User: A lone tyrosine sits among the helices, strands and loops of this site on a Crp/Fnr family transcriptional regulator from Enterobacterales. How does my 65-residue minibinder meet that surface?

Target: MFINDLSRKKRVAKNEYIYQSGTPVRALYALRRGIAKVYDAQNTLQGVVFPGQVVGVDELFASHYQYSVQAATEVEVCELQNRHFYQISQITQDFTNLIIHILSRSAKEKQQLISVLVKPDGLQKVSDFIQLMANTRKEYGFDHHDFELPLNKKELAQLLGISQSTLARALDTLVEQQIIAVNKKEITLL

Starting binder: MEEEEEEEGGGSSRRERLALKIEALIEILQLKEEFPNADYLQGVDPEKIRRRLRRTWREYEEEER

Co-folded model of the target and the binder:
Amino acid sequence: MFINDLSRKKRVAKNEYIYQSGTPVRALYALRRGIAKVYDAQNTLQGVVFPGQVVGVDELFASHYQYSVQAATEVEVCELQNRHFYQISQITQDFTNLIIHILSRSAKEKQQLISVLVKPDGLQKVSDFIQLMANTRKEYGFDHHDFELPLNKKELAQLLGISQSTLARALDTLVEQQIIAVNKKEITLL
Amino acid sequence: MEEEEEEEGGGSSRRERLALKIEALIEILQLKEEFPNADYLQGVDPEKIRRRLRRTWREYEEEER
């Protein structure tokens, strides 16, 4: 057995799944390239995954995934299969500490999204969501002034719990105020 | 008079544990190199990980004999 064969890189084509709700939990995945979307079992958008982020860690010891993660662009992931996690945790604290920090970061990211979703004002929700996505990219060392957000307006409105007309007005206001520019699915912070 | 005796069960188990530790250390290092700014990696010192990897790798090779 060659040691590098224990770590697996996988390419996932646009619209294919990294994992699907209802399937047995086998691994967690670090997103190395591309962008992915998280859906619940009813195909409601729950979030967006950028390079550097890890998915599946919140389901690591569950029997079946409760969420689906779908490639929004072609993605590359690093798969770490969970059958070794208990053994590795008994052998080296370095790995256990990494998993604890990933879990802590995942919880923080979810709480940040909740803080956006509980805002009562549609303009504030849209503004704060765009800023949250930019800040997330910045924290992982990516360009936070120009980025792709591969969501259609229906999906984004549904994620934020607002109507598509409220979303459209909010985006128009942010563009008019020269806070953002929008070109198709690309966002520019001004 | 030769002294070398192989224990089939114990050596394989120790060797397997060393291989898993090497995998974990390589994964941590690769993540740190790919995403140096990730906050979940800020406590990771790649030189310490490299030293542990080198030491563990030597032990793994010694178990092969």

Model: Its first helix lies along target I91, D94 and F95, and the following loop reaches R32, R105 and that tyrosine, Y140. All structures and binding outcomes here are computed, not measured. Each mutant is made from and compared with the reference, the best design so far.

User: Does E34->D + Y40->W favour or disfavour binding?

Model: It favours predicted binding and becomes the reference. In the binder's loop, W40 keeps tyrosine's hydrogen bond to the target G52 backbone and its packing against L98, H101, I102, R105 and Y140, while the larger ring also reaches A30 and V54. Binder D34, in the first helix, retains the salt bridge to target R32 and adds one to K9. Fuller packing, charge pairing or both may help.

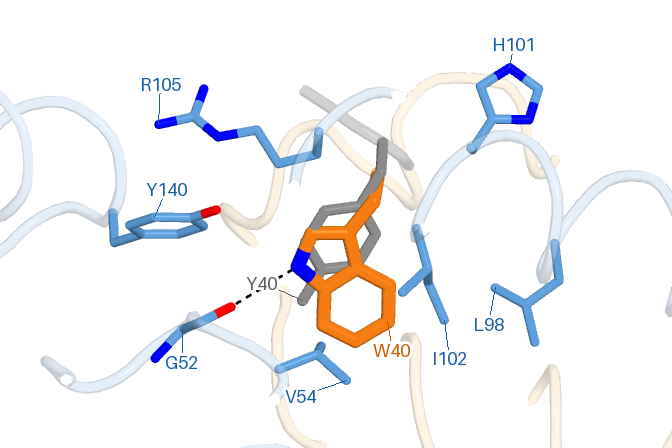
Y40->W, with the old side chain gray, the new one orange and target residues, including V54, L98 and Y140, blue. Only one of the repeated predictions is pictured each time, with dashes for its possible hydrogen bonds; the text goes by what most predictions agree on, which may be fewer bonds.

User: After E23->D, does binding go down?

Model: No, it is predicted to stay about level, so E23 remains. Both acids touch target L6 from the first helix. Aspartate adds contacts with I3 and N4, including a hydrogen bond to the N4 backbone, without evident benefit.

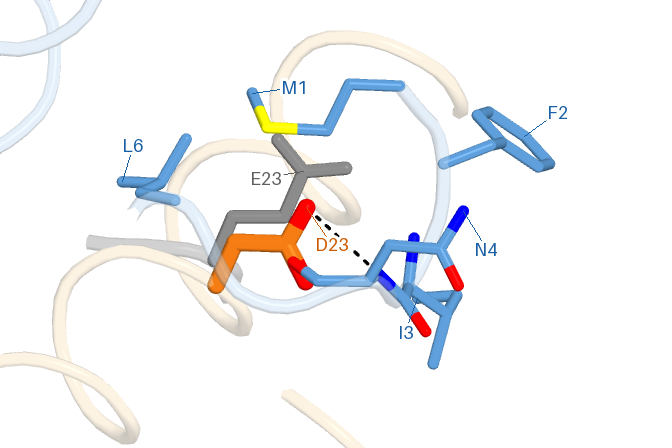
E23->D beside target I3, N4 and L6.

User: How does binding shift, if at all, with A24->S + W40->Q + L41->F?

Model: It shifts far downward in the prediction. Binder Q40 hydrogen-bonds to target G52 and Y140 but gives up tryptophan's contacts with A30, V54 and L98. Binder S24, in the first helix, loses target F95. Lost nonpolar packing plausibly outweighs what binder F41 gains against target L98 and I102, though no mutation is isolated.

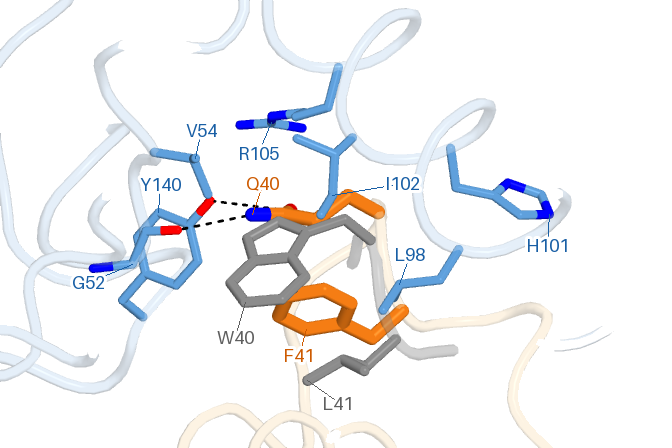
W40->Q + L41->F among target V54, L98, I102 and Y140.

User: Explain what K21->L + A24->V + D34->Q does to binding.

Model: It greatly impairs modelled binding, and the binder sits differently. Its neutral Q34 hydrogen-bonds to target R32 but forfeits both salt bridges, and its L21 loses target T92. Binder V24 still meets target I88 and F95, where its branching may crowd the helix.

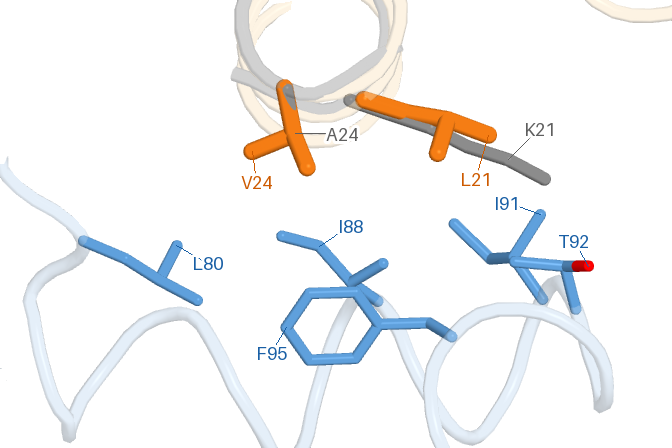
A24->V + K21->L near target I88, I91, T92 and F95, with the old binder laid onto the new pose.

User: Is R17->H + I28->Y favourable for binding?

Model: It is predicted to be strongly unfavourable. In the reference's first helix, R17 rests on target I91 and I28 on target D94. The mutant cannot be placed reliably, so its contacts are unknown, and crowding by the tyrosine is only a guess.

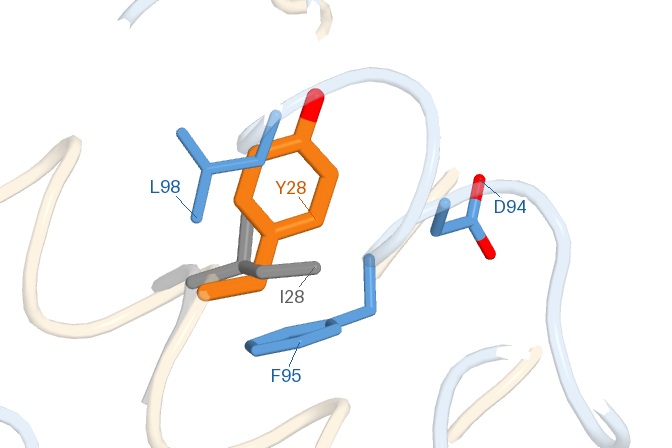
I28->Y near target D94, F95 and L98, with the mutant laid onto the reference's pose.

User: Does binding fall with E23->L + Q30->E + F35->Y?

Model: Yes, predicted binding falls. Binder Y35 keeps phenylalanine's contacts with target A30, L31, R32, G52 and C78 and adds a hydrogen bond to the A30 backbone. Binder L23 gains target F2, while position 30 loses a marginal contact with target K9. The contacts don't explain the drop, though burying a hydroxyl may cost more than its bond repays.

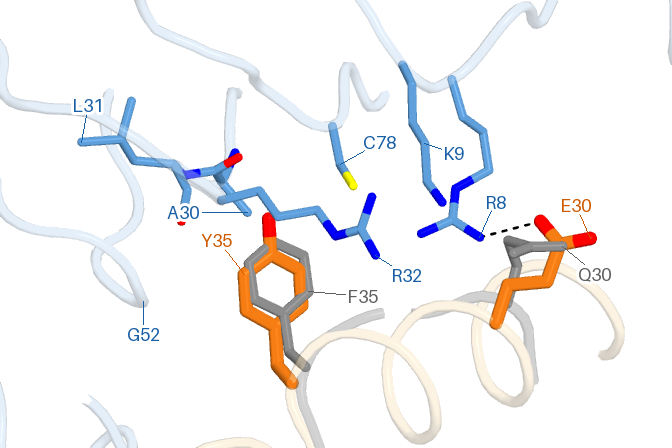
F35->Y + Q30->E beside target K9, A30, R32 and C78.

User: Which way, if any, does L20->Y + D34->E + I49->T move binding?

Model: Downward, in the model. Binder Y20 adds target I88, and E34 keeps both salt bridges. In the binder's second helix, however, the smaller T49 leaves target D94, and R52 stops packing there too. That lost support may be the cost.

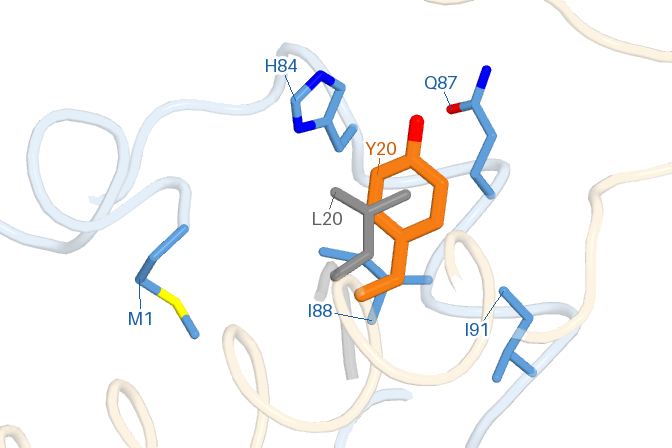
L20->Y against target H84, Q87, I88 and I91.

User: What does F35->I + A38->V do to binding?

Model: It severely impairs predicted binding. Binder I35 loses target L31 and G52, suggesting that a branched side chain fits these strands less well than a flat ring. Binder V38 keeps target Y140 and now touches G52, so its bulk could also disturb the loop.

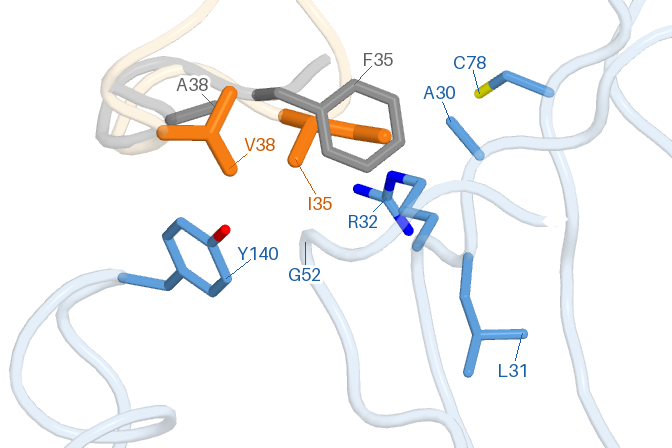
F35->I + A38->V near target L31, R32, G52 and Y140.

User: Comment on whether E23->I + I26->T + F35->Y favours binding.

Model: It disfavours computed binding. Binder I23 adds target F2 and I3, T26 settles against I3, and Y35 again bonds to the target A30 backbone. Binder L31 loses target L80. Both mutants carrying Y35 fare worse, which casts suspicion on the hydroxyl without isolating it.

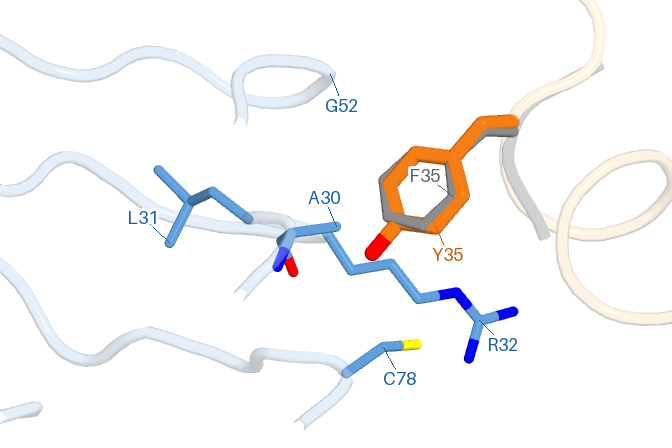
F35->Y among target A30, L31, R32, G52 and C78.

User: Is binding lower after L31->Y + F35->I + D39->Q?

Model: Yes, it is predicted to be much lower. Binder I35 holds only target R32, Q39 loses the salt bridge to target R105, and D34 loses its bridge to R32. New contacts, from binder Y31 to target L98 and Q39 to target E139, apparently cannot make up for a poorly seated loop.

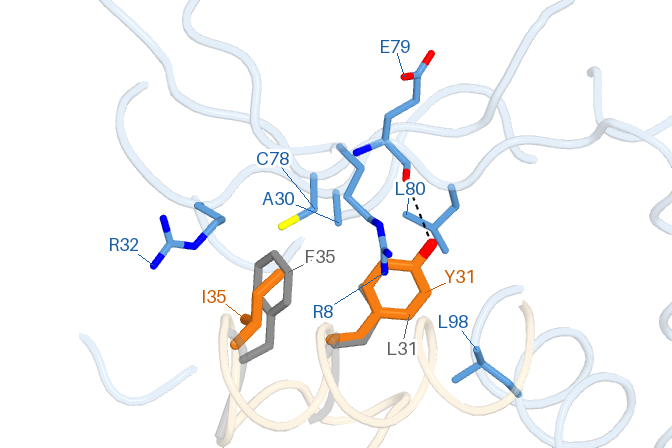
F35->I + L31->Y near target R32, C78, L80 and L98.

User: Is there any shift in binding with S12->A + L20->G + I26->T?

Model: Modelled binding shifts sharply downward, and the binder moves. Its L20 covers target H84, Q87 and I91, whereas glycine only grazes Q90. Glycine also tends to destabilise helices, making it the likeliest cause, since binder positions 12 and 26 have little or no contact before or after.

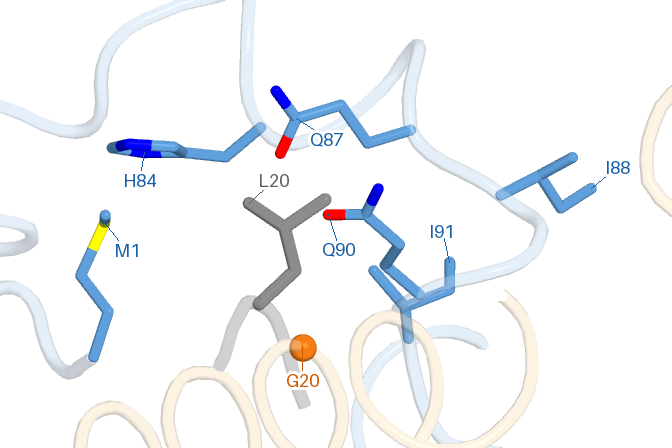
L20->G beside target H84, Q87, Q90 and I91.

User: Explain the effect of D39->P on binding.

Model: It enhances predicted binding and joins the reference. This binder loop position gives up a salt bridge to target R105 but still lies against it, and now also meets E139 and Y140. Proline's ring may supply a broader packing surface while stiffening the loop beside binder W40.

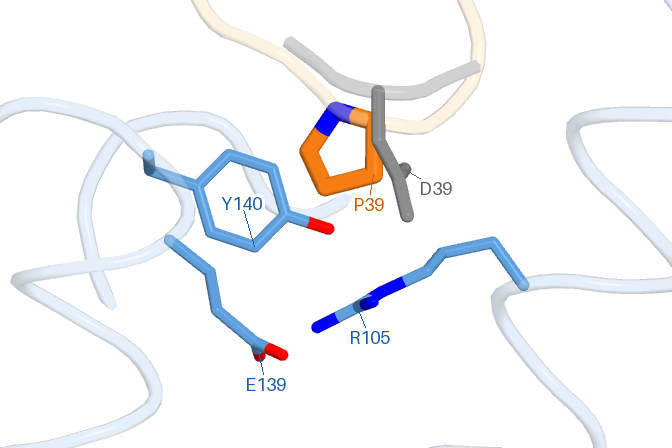
D39->P against target R105, E139 and Y140.

User: Does E27->L + N37->K + G43->F work for or against binding?

Model: For it, by prediction, and all three enter the reference. Binder F43 reaches from the loop to target N97, L98 and H101, where glycine has no lasting contact. Binder L27 packs against target L80, which glutamate only brushes, and K37 keeps asparagine's contacts with target Y140 and G141. Added hydrophobic coverage is a reasonable explanation, but the credit cannot be divided.

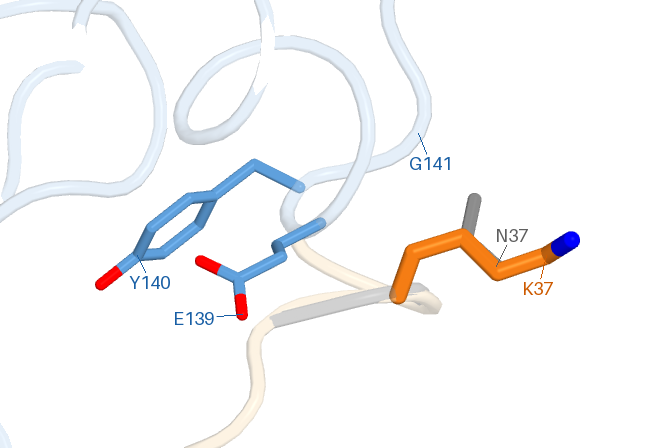
N37->K beside target E139, Y140 and G141.

User: Does binding drop with E7->F + L25->Y?

Model: No, computed binding stays about level, and the reference stands. Binder position 7 makes no stable contact as either residue, and Y25, in the first helix, rests on target D94 as leucine does.

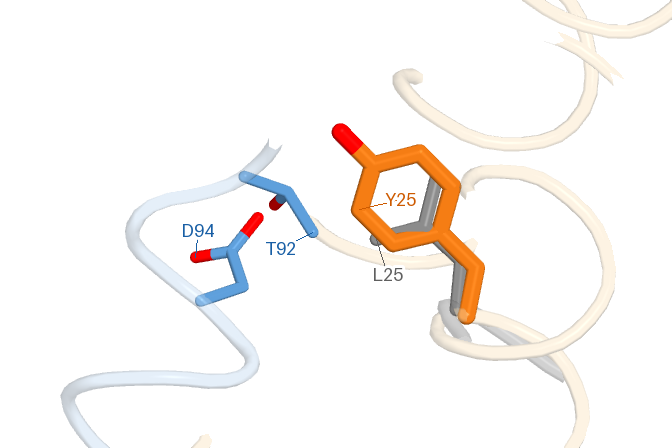
L25->Y near target T92 and D94.

User: How does binding shift with L25->Y alone?

Model: It shows no real predicted shift. Target D94 remains the only partner, so the larger ring seems to find nothing more to grip.

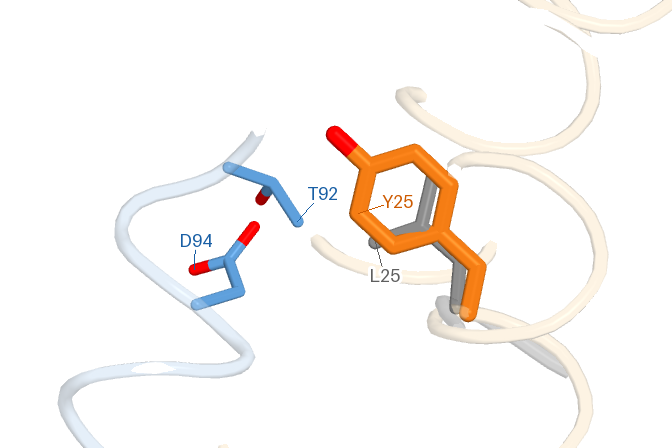
L25->Y alone, beside target T92 and D94.

User: What does K21->N + L25->Y do to binding?

Model: It leaves modelled binding essentially unchanged, so neither is kept. Both new side chains preserve the old contacts and add hydrogen bonds to target T92. These may merely replace bonds to water.

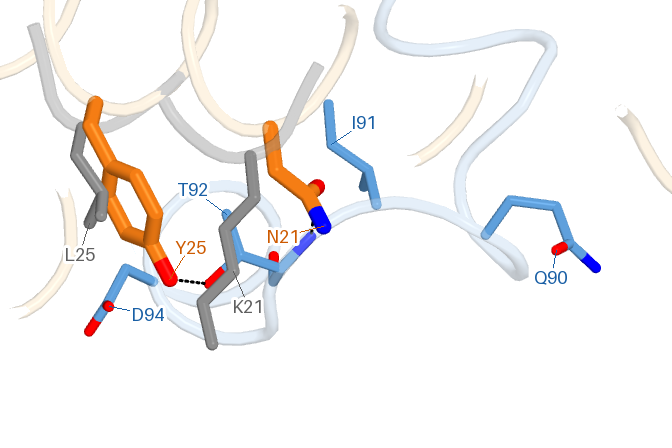
K21->N + L25->Y near target I91, T92 and D94.

User: Does A24->L + L25->M + F43->L favour or disfavour binding?

Model: It heavily disfavours predicted binding. Binder L43 keeps target H101 but loses N97 and L98, and M25 leaves target D94. Binder L24 presses on target T92, D94 and F95, where alanine makes only light contact with the surface, so it may wedge the helix away.

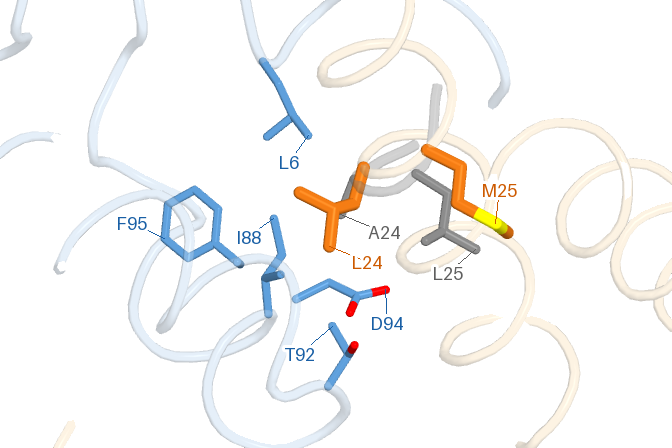
A24->L + L25->M near target T92, D94 and F95.

User: After A19->E + L25->Y + E33->R, does binding go down?

Model: No, it is expected to stay roughly level, and the reference is unchanged. Along the binder's first helix, E19 loses alanine's contact with target F2, Y25 keeps target D94, and position 33 has no consistent partner either way. That particular F2 contact appears dispensable.

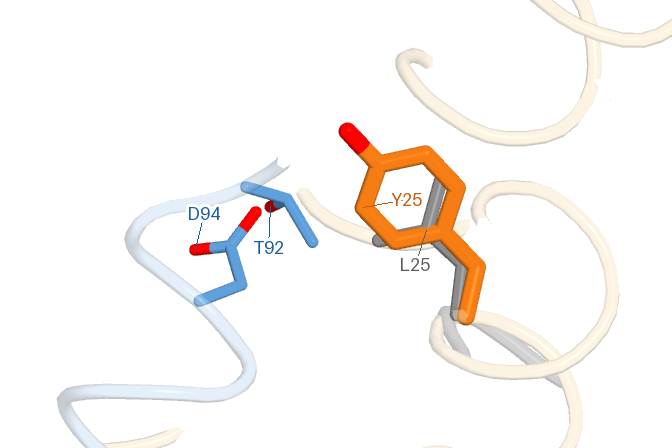
L25->Y alongside target T92 and D94.

User: Which design is best overall?

Model: The one carrying E27->L + E34->D + N37->K + D39->P + Y40->W + G43->F. It is predicted to bind far better than the start, with a confidently modelled interface.

Final binder: MEEEEEEEGGGSSRRERLALKIEALILILQLKEDFPKAPWLQFVDPEKIRRRLRRTWREYEEEER

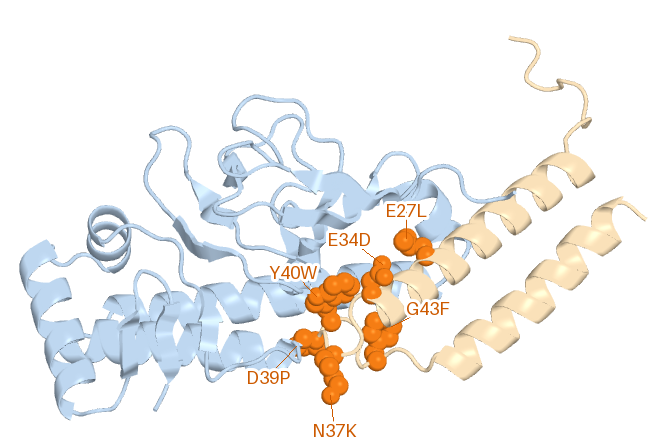
The whole final complex, with the target pale blue, the binder pale orange and side chains that differ from the start as orange spheres.

User: What does this target want from a binder?

Model: The predictions favour a loop rich in rings. Binder F35 lies on the target strands around A30, G52 and C78, W40 spans target V54, L98, I102 and Y140, and F43 covers target N97, L98 and H101. Binder P39, against target R105, E139 and Y140, is the only gain isolated by a single mutation.

Along the binder's first helix, they favour leucines at 20 and 27, facing target I91 and L80 respectively, a small alanine at 24, and an acid at 34 to pair with target K9 and R32. Binder I28, I49 and R52 gather around target D94.

They argue against shrinking the binder's aromatic residues, and against tyrosine at 35, glycine at 20, anything larger than alanine at 24 or a neutral residue at 34, although each warning comes from combined mutations. Extra hydrogen bonds near target N4 or T92 bring no clear predicted gain, while each improvement comes with broader packing by the loop.